# Refining a nanobody against an S1 domain, one step at a time

The target is the S1 motif domain of polyribonucleotide nucleotidyltransferase from Wolinella succinogenes.

Target sequence: GEVFKGKVKKIVDFGAFIELPKGGDGLLHVSKIVQHRDQRIDEVIKEGEEIEVQILSINKNKVELGRA

Starting nanobody, the binder (both chains are numbered sequentially as shown): QVQLQESGGGLVQAGGSLRLSCAASGGISDDYYMGWFRQAPGKEREFVAASYLRLGRTYYADSVRGRFTISRDNAKNTVYLEMNSLKPEDTAVYYCAAFGPIGLMSGFGTDADFWGQGTQVTVSS

Here is the predicted structure of the unmutated complex.
């Protein structure tokens, strides 16, 4: 899919919620952020940061993202 | 056609321990979580614990953190829930579940792709 810049809205234990251009949030899962079990998400991305993401899948109103 | 089979439930006194097992057949992608939910009479099903298979990261509900441990065998097709310091409030049907990351948009809710049949855990005082 299309690459866009999204703002990291909130970091949680399993990933990050990213603001979508048309409203709502997408999930950037921890497997797209860290490479190892013990690596911390907040060592790679920060809340408020704009990052390049792309849509991997949409299921109803649920959006899964990957890094660009 | 993933099938999940729980075992290990039963009756135990408060303060006691139980170990639940969940065997998966049909193959599960390592981009999946395997974990446990529970439902007490008159309550909604709630998240207990899960492990993300590819990275081995584990997640626990606050009500069980420090008392329950989720683990997995080397074959990657069976997960365990070791339940220690059990309380009457832990009485519930425990369900094994498997789900992909997209199911986490509502947090660790009850949105899973596959469910086991459930096993009863009863903790007496």
């Amino acid at each position: 899919g299309e690459v866009f810049k999204g703002k990291v809205k909130k970091i949680v234990d399993f990933g990050a919620f990213i603001e979508l251009p048309k409203g709502g949030d997408g999930l950037l899962h921890v497997s797209k952020i860290v490479q190892h079990r013990d690596q911390r998400i907040d060592e790679v991305i920060k809340e408020g940061e704009e990052i390049e993401v792309q849509i991997l899948s949409i299921n109803k109103n649920k959006v899964e993202l990957g890094r660009a | 056609q993933v099938q999940l089979q729980e075992s290990g439930g039963g009756l135990v006194q408060a303060g006691g321990s139980l170990r639940l097992s969940c065997a998966a057949s049909g193959g599960i992608s390592d981009d999946y979580y395997m974990g446990w939910f529970r439902q007490a009479p008159g309550k909604e099903r709630e998240f207990v614990a899960a492990s993300y298979l590819r990275l081995g990261r584990t997640y626990y509900a606050d009500s069980v953190r420090g008392r329950f441990t989720i683990s997995r065998d080397n074959a990657k097709n069976t997960v365990y829930l070791e339940m220690n310091s059990l309380k009457p409030e832990d009485t519930a049907v425990y369900y094994c579940a498997a789900f992909g990351p997209i199911g986490l948009m509502s947090g660790f809710g009850t949105d899973a792709d596959f469910w086991g049949q459930g096993t009863q855990v009863t903790v007496s005082s």

All structures and outcomes here are computed: each step reports a predicted change in binding, not a measured one.

## 1. R57A + G107R

The best design so far is the starting nanobody. In its CDR2, Arg57 packs on the target's Val30 and Arg37, and its side chain hydrogen-bonds to the backbone of Arg37 and Gln39. Gly107, in CDR3, only grazes Phe14. The edits put alanine at 57 and arginine at 107.

Predicted affinity is much lower, so neither edit is kept. The model finds no reliable placement for the variant, leaving its new contacts unknown. A likely factor is that alanine is too short and nonpolar to replace what Arg57 does.

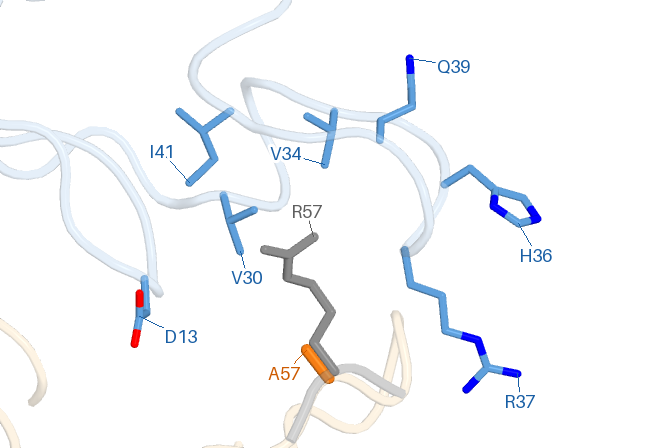
R57A on the binder, with the old side chain gray, the new one orange, and target residues including Val30, Arg37 and Gln39 blue. Dashes in these pictures mark polar contacts in a single prediction; the text goes by what most predictions agree on, which may be fewer bonds.

## 2. Y52K + F108H

Tyr52, in CDR2, packs on the target's His29 and Ser31 and hydrogen-bonds to Ser31. Phe108, in CDR3, packs on Phe14. Lysine replaces the first and histidine the second.

The pair is predicted to bind far more weakly, and the best design so far stands. No dependable pose emerges, so the new contacts cannot be read. Both edits give up hydrophobic aromatic surface, which may be part of the reason.

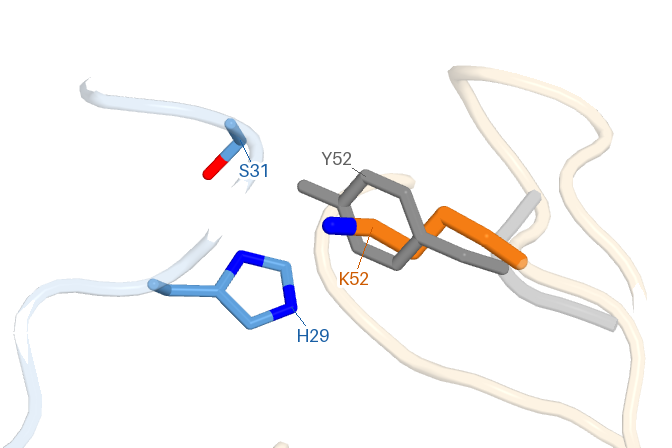
Y52K laid onto the earlier design's pose, beside target residues His29 and Ser31.

## 3. L55S + G107A

Leu55, in CDR2, lies lightly against the target's Ser31, Val34, Gln35, His36 and Arg37. Gly107 again has only a slight touch on Phe14. Here serine replaces the leucine and alanine the glycine.

The modelled interaction gets much weaker, and both edits are dropped. The variant's position on the target is uncertain. Serine is smaller and more polar than leucine, so lost hydrophobic contact is a plausible cause, though the glycine edit could also contribute.

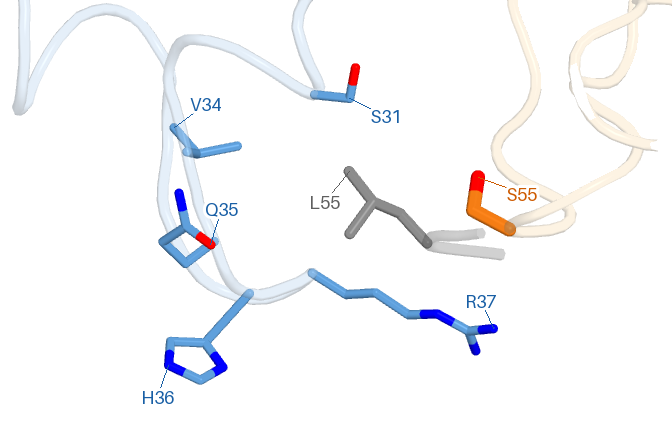
L55S, with target residues Ser31, Val34, Gln35, His36 and Arg37.

## 4. L104G + M105A

These CDR3 neighbors both touch the target. Leu104 packs on Phe14, while Met105 packs on Phe17, Gly26, Leu27 and Lys62. The edits cut them back to glycine and alanine.

This is expected to reduce affinity greatly, and the best design so far is unchanged. The model cannot settle on a pose. The likely reason is size: two hydrophobic side chains are removed or nearly so.

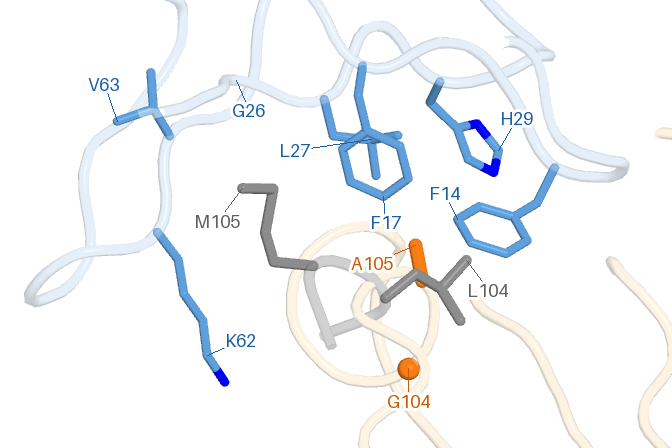
L104G + M105A laid onto the earlier design's pose, near target residues including Phe14, Phe17, Leu27 and Lys62.

## 5. Y52T + R57V

Two CDR2 residues change together. Tyr52 packs on the target's His29 and Ser31 and hydrogen-bonds to Ser31; Arg57 packs on Val30 and Arg37 and bonds to the backbone of Arg37 and Gln39. They become threonine and valine.

Predicted affinity falls by a large margin, and neither edit is carried forward. Again the new contacts cannot be trusted. Threonine lacks tyrosine's ring and valine lacks arginine's polar group, so either loss could matter.

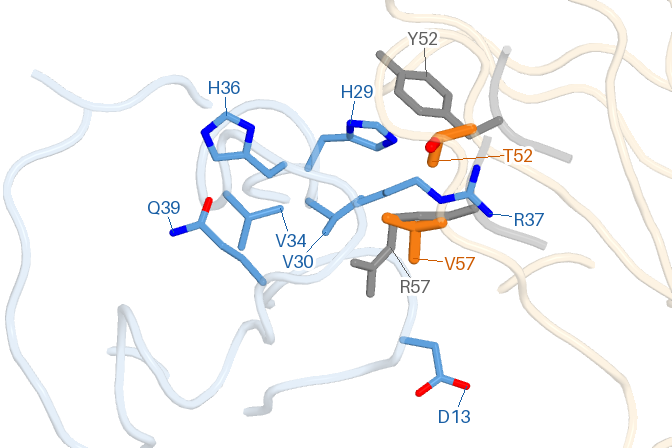
Y52T + R57V, with target residues including His29, Val30, Arg37 and Gln39.

## 6. G103H + S106G

Both positions are in CDR3, and neither Gly103 nor Ser106 has a lasting contact with the target. Histidine goes in at 103 and glycine at 106.

The variant is predicted to bind more tightly, and both edits carry forward into a new best design. His103 just reaches the target's Lys62, Gly106 still touches nothing steadily, and Met105 loses its packing on Phe17. These contacts do not explain the gain.

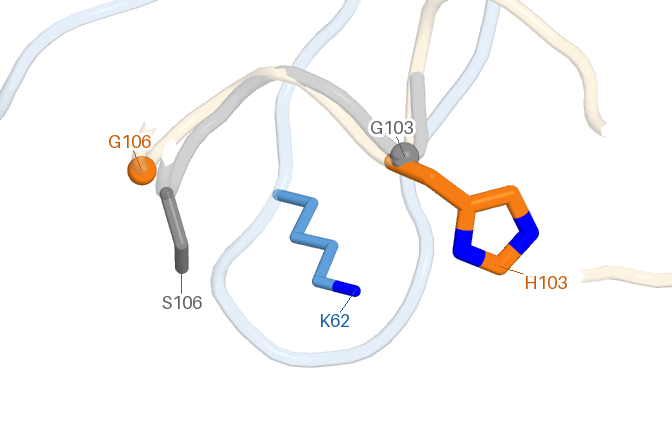
G103H + S106G, with target residue Lys62.

## 7. F99W + H103R

Phe99, in CDR3, has no steady contact with the target, and the newly placed His103 brushes Lys62. The edits are tryptophan at 99 and arginine at 103.

The modelled interaction becomes much weaker, so the best design so far keeps Phe99 and His103. The variant has no trustworthy pose. One likely problem is charge, since arginine brings a positive group toward positively charged Lys62.

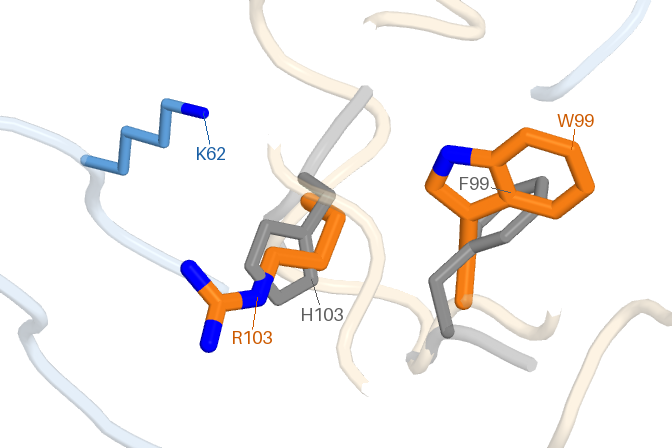
F99W + H103R, with target residue Lys62.

## 8. R54K + Y59W

Arg54, in CDR2, sits close to the target's Lys32, a pairing of like charges. Tyr59, also in CDR2, hydrogen-bonds to the backbone of Asp13 and packs on Asp13 and Phe14. Lysine and tryptophan take their places.

Predicted affinity is far lower, and both edits are set aside. Lys54 makes no steady contact. Trp59 still hydrogen-bonds to Asp13 and packs on the same two residues. Met105 regains Phe17, while Arg57 loses a hydrogen bond to the backbone of Asp13. Such modest shifts do not account for so large a drop.

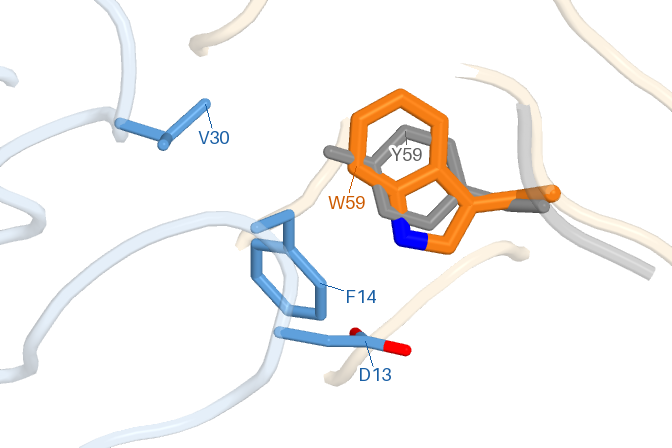
Y59W, with target residues Asp13, Phe14 and Val30.

## 9. Y33V + R57W

Tyr33, in CDR1, packs on the target's His29 and hydrogen-bonds to it. Arg57 packs on Val30 and Arg37 and, in the best design so far, bonds to the backbone of Asp13, Arg37 and Gln39. Valine and tryptophan are substituted.

The pair is expected to reduce affinity sharply, and it is not kept. No clear pose remains to show what the new residues touch. Valine has neither the ring nor the hydroxyl of tyrosine, which may cost the His29 contact.

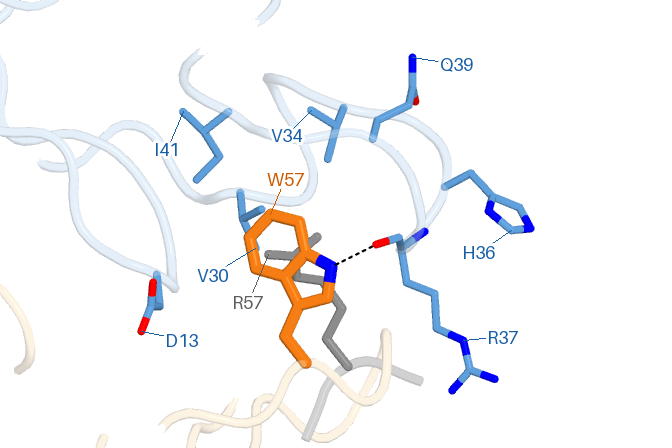
R57W, with target residues including Asp13, Val30, Arg37 and Gln39.

## 10. L55Y + L104Y

Leu55 rests lightly on the target's Val30, Ser31, Val34, Gln35, His36 and Arg37, and Leu104 packs on Phe14. Both leucines become tyrosine.

The variant is predicted to bind much more weakly, leaving the best design so far in place. Its pose is too uncertain to interpret. Tyrosine is bulkier than leucine and carries a polar hydroxyl, so a poor fit at one or both sites is plausible.

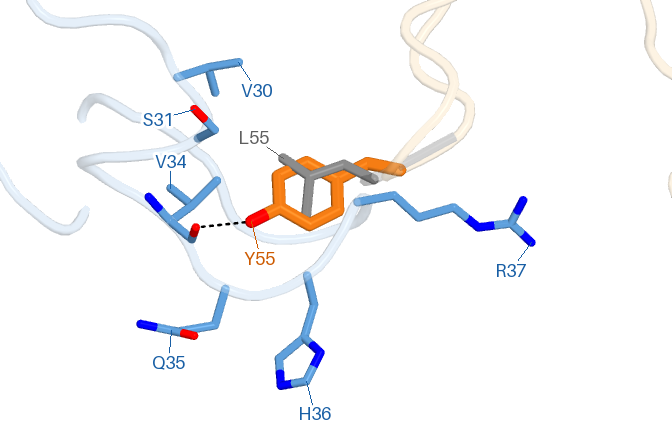
L55Y, with target residues Val30, Ser31, Val34, Gln35, His36 and Arg37.

## 11. R54P + L104I

Arg54 lies near the like-charged Lys32 of the target, and Leu104 packs on Phe14. Proline replaces the arginine; isoleucine, the same size as leucine but branched differently, replaces Leu104.

Predicted affinity drops heavily, and neither edit is retained. The model gives no firm placement. Proline relieves the charge clash but also stiffens the backbone, which may disturb the loop; the effect of isoleucine cannot be separated.

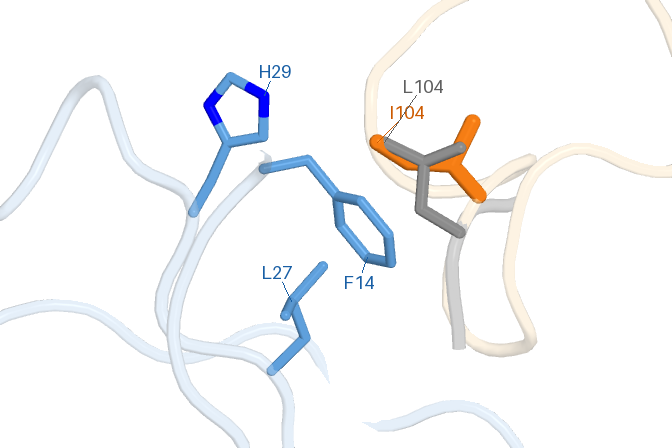
L104I, with target residues Phe14, Leu27 and His29.

## 12. R57H + G109S

Arg57 packs on the target's Val30 and Arg37 and hydrogen-bonds to the backbone of Asp13, Arg37 and Gln39. Gly109, in CDR3, has no steady contact. The edits are histidine at 57 and serine at 109.

The pair is expected to enhance affinity, and both edits join the best design. His57 keeps its packing on Val30 and Arg37 but loses all the hydrogen bonds, while Ser109 stays out of contact. Elsewhere, the backbone of Gly56 bonds to Arg37, Ile102 packs on Ile58, and Met105 packs on Phe17. Histidine may help by easing charge repulsion with Arg37 while remaining polar and aromatic.

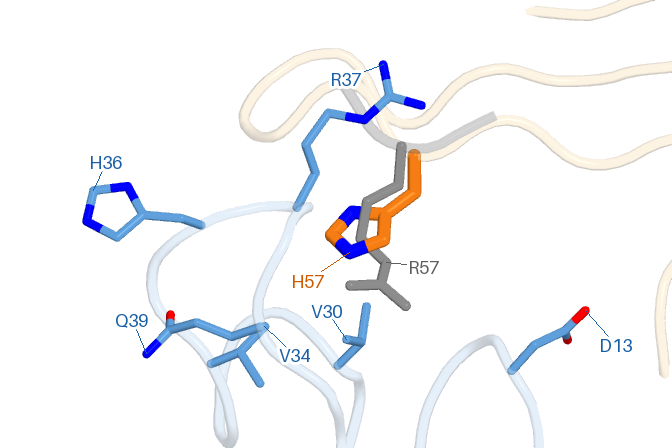
R57H, with target residues including Asp13, Val30, Arg37 and Gln39.

## 13. P101L + I102Y

In CDR3, Pro101 packs on the target's His29, and Ile102 packs on Ser57, Ile58, Asn59, Lys62 and Glu64. Leucine and tyrosine replace them.

The modelled interaction weakens greatly, and the best design so far is unchanged. Leu101 still packs on His29, but Tyr102 keeps only Asn59. Met105 loses Val63, and Asp111 loses its salt bridge with Lys62. Tyrosine's larger, more polar side chain probably suits the Ile102 site poorly.

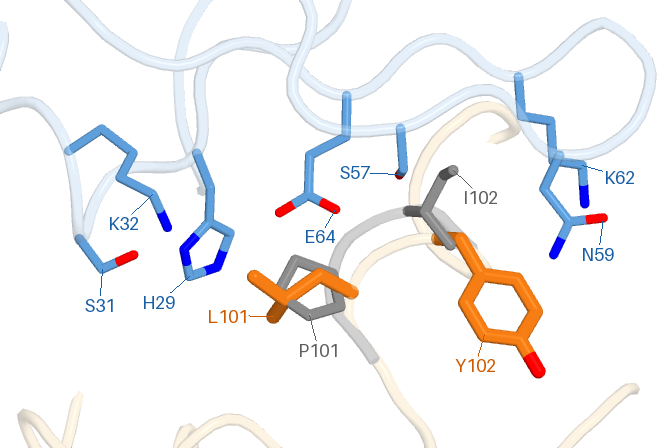
P101L + I102Y, with target residues including His29, Asn59, Lys62 and Glu64.

## 14. L55I + Y59H

Leu55 now packs on the target's Ser31. Tyr59 hydrogen-bonds to the backbone of Asp13 and packs on Asp13 and Phe14. The edits introduce isoleucine and histidine.

The result is a much lower predicted affinity, and both edits are discarded. Yet Ile55 still packs on Ser31, and His59 still packs on Asp13 and Phe14 and hydrogen-bonds to Asp13. The listed contacts therefore leave the drop unexplained.

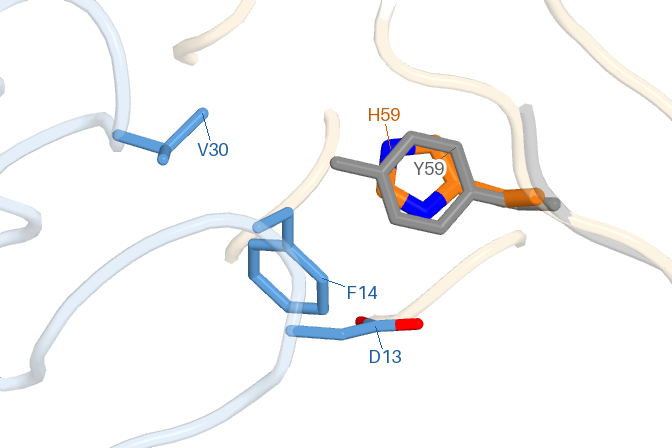
Y59H, with target residues Asp13, Phe14 and Val30.

## 15. R54N + F99W

Arg54 is still close to the target's Lys32, positive beside positive, and Phe99 has no steady contact. Asparagine replaces the arginine, and tryptophan returns at 99, this time alongside His103.

The variant is predicted to bind more tightly, and both edits carry forward. Neither new residue touches the target steadily, but His103 now hydrogen-bonds to Lys62 and Met105 also packs on Asp25. Removing the positive charge near Lys32 is a reasonable explanation, though the tryptophan's share is unknown.

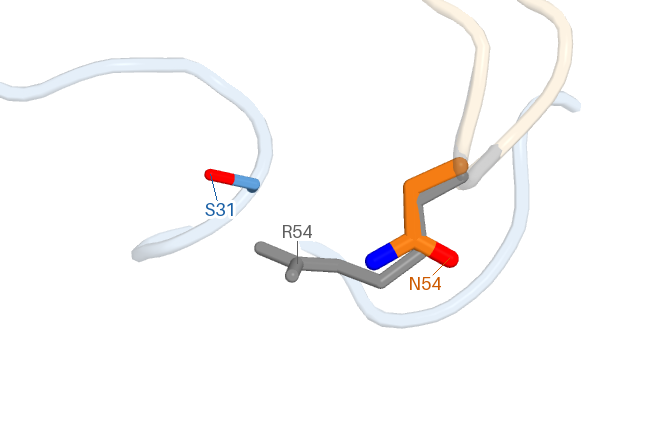
R54N, with target residue Ser31.

## 16. F108Q + D111W

Phe108 packs on the target's Phe14, and Asp111, also in CDR3, forms a salt bridge with Lys62. Glutamine and tryptophan are tried in their places.

This pair is expected to reduce affinity severely, and it goes no further. The model offers no reliable pose. Tryptophan is uncharged and cannot form a salt bridge with Lys62, a likely contributor alongside the loss of the Phe108 ring.

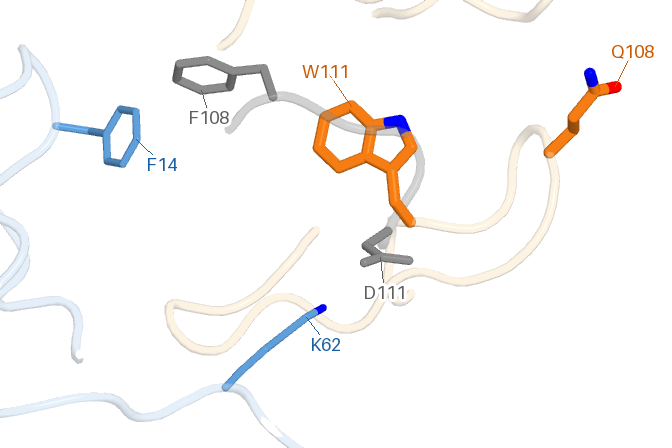
F108Q + D111W laid onto the earlier design's pose, with target residues Phe14 and Lys62.

## 17. H103S + M105F

His103 hydrogen-bonds to the target's Lys62. Met105 packs on Phe17, Asp25, Gly26, Leu27, Lys62 and Val63. Serine and phenylalanine replace them.

Predicted binding is far weaker, so His103 and Met105 stay. Ser103 makes no steady contact. Phe105 keeps all of methionine's partners except Asp25, and Ile102 loses Ile58. Serine is probably too small to stand in for histidine at Lys62, but the phenylalanine may matter too.

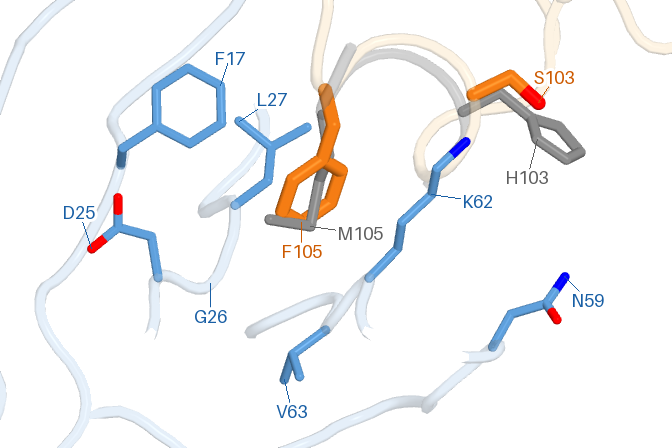
H103S + M105F, with target residues including Phe17, Asp25, Leu27 and Lys62.

## 18. N54R + H57R

Asn54 has no steady contact, while His57 packs on the target's Val30 and Arg37. Both go back to the arginines of the starting design.

Predicted affinity is lower, plainly but not drastically, and the best design so far keeps Asn54 and His57. Arg54 is again near Lys32. Arg57 packs as histidine does and regains its bonds to the backbone of Asp13, Arg37 and Gln39. Leu55 loses Ser31 and Gln35, and Met105 loses Asp25. The restored positive charge near Lys32 and Arg37 may outweigh the added hydrogen bonds.

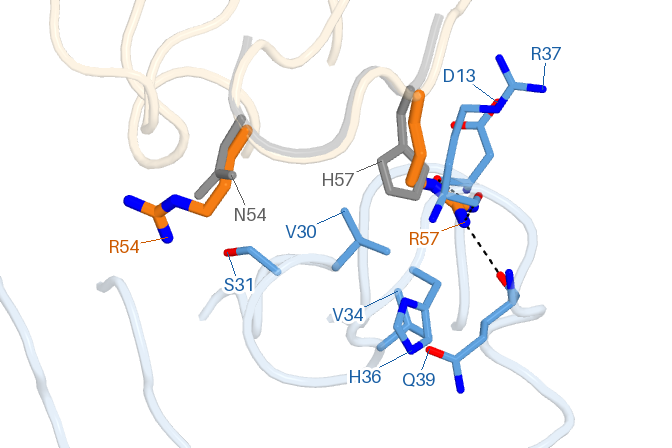
N54R + H57R, with target residues including Asp13, Val30, Ser31 and Arg37.

## 19. H103Y + L104I

His103 hydrogen-bonds to the target's Lys62, and Leu104 packs on Phe14. Tyrosine and isoleucine are introduced.

The modelled interaction gets much weaker, and neither edit is adopted. Tyr103 merely skims Asn59 and Lys62. Ile104 packs on Phe14 and Leu27. Ile102 gains Val63 but loses Ile58 and Asn59, and Leu55 loses Gln35. The missing hydrogen bond to Lys62 is one likely cause.

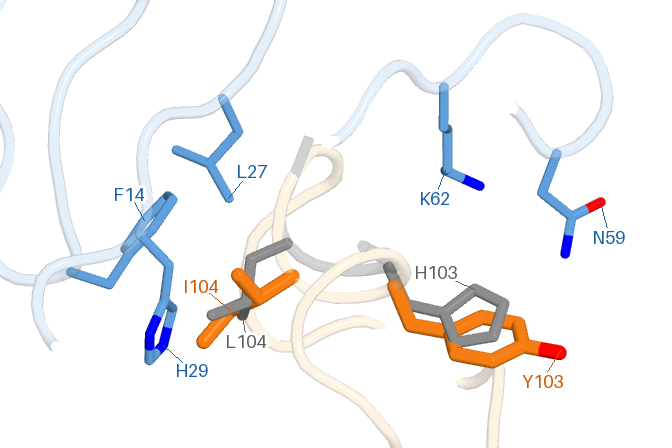
H103Y + L104I, with target residues including Phe14, Leu27, Asn59 and Lys62.

## The final design

The overall best is the design from step 15. It carries R54N, F99W, G103H, S106G, R57H and G109S, and is predicted to bind far more tightly than the starting nanobody.

Final nanobody: QVQLQESGGGLVQAGGSLRLSCAASGGISDDYYMGWFRQAPGKEREFVAASYLNLGHTYYADSVRGRFTISRDNAKNTVYLEMNSLKPEDTAVYYCAAWGPIHLMGGFSTDADFWGQGTQVTVSS

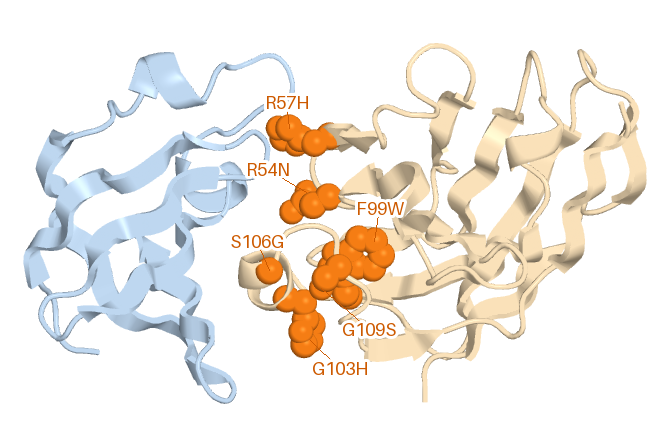
The whole final complex, with the target pale blue, the binder pale orange, and side chains that differ from the start as orange spheres.

## What this target wants from a binder

The predictions favor a largely hydrophobic and aromatic surface with a few well-placed polar groups. Around the target's His29 and Ser31, they favor keeping Tyr33 and Tyr52, with Pro101 also on His29. Near Asp13 and Phe14, Tyr59 is favored over tryptophan or histidine, although the contacts do not show why. Leu104 and Phe108 also pack on Phe14, and every replacement tried at either site came with a large predicted loss. The same holds for Leu55, beside Ser31 and Gln35.

Met105 and Ile102 cover the stretch from Phe17 to Leu27 and from Ser57 to Glu64. Flexible or branched hydrophobic side chains are favored there over the alternatives tried. At Lys62, the predictions favor a negative charge at 111 and histidine at 103, where arginine, serine and tyrosine all fared much worse.

What to avoid is extra positive charge near Lys32, Lys62 and Arg37: neutral asparagine at 54 and histidine at 57 belong to the better designs. Losing the charge is not enough, however, since proline at 54 and alanine, valine or tryptophan at 57 came with large predicted losses.

Every step changed two residues at once, so these lessons describe combinations. No single edit's effect has been isolated.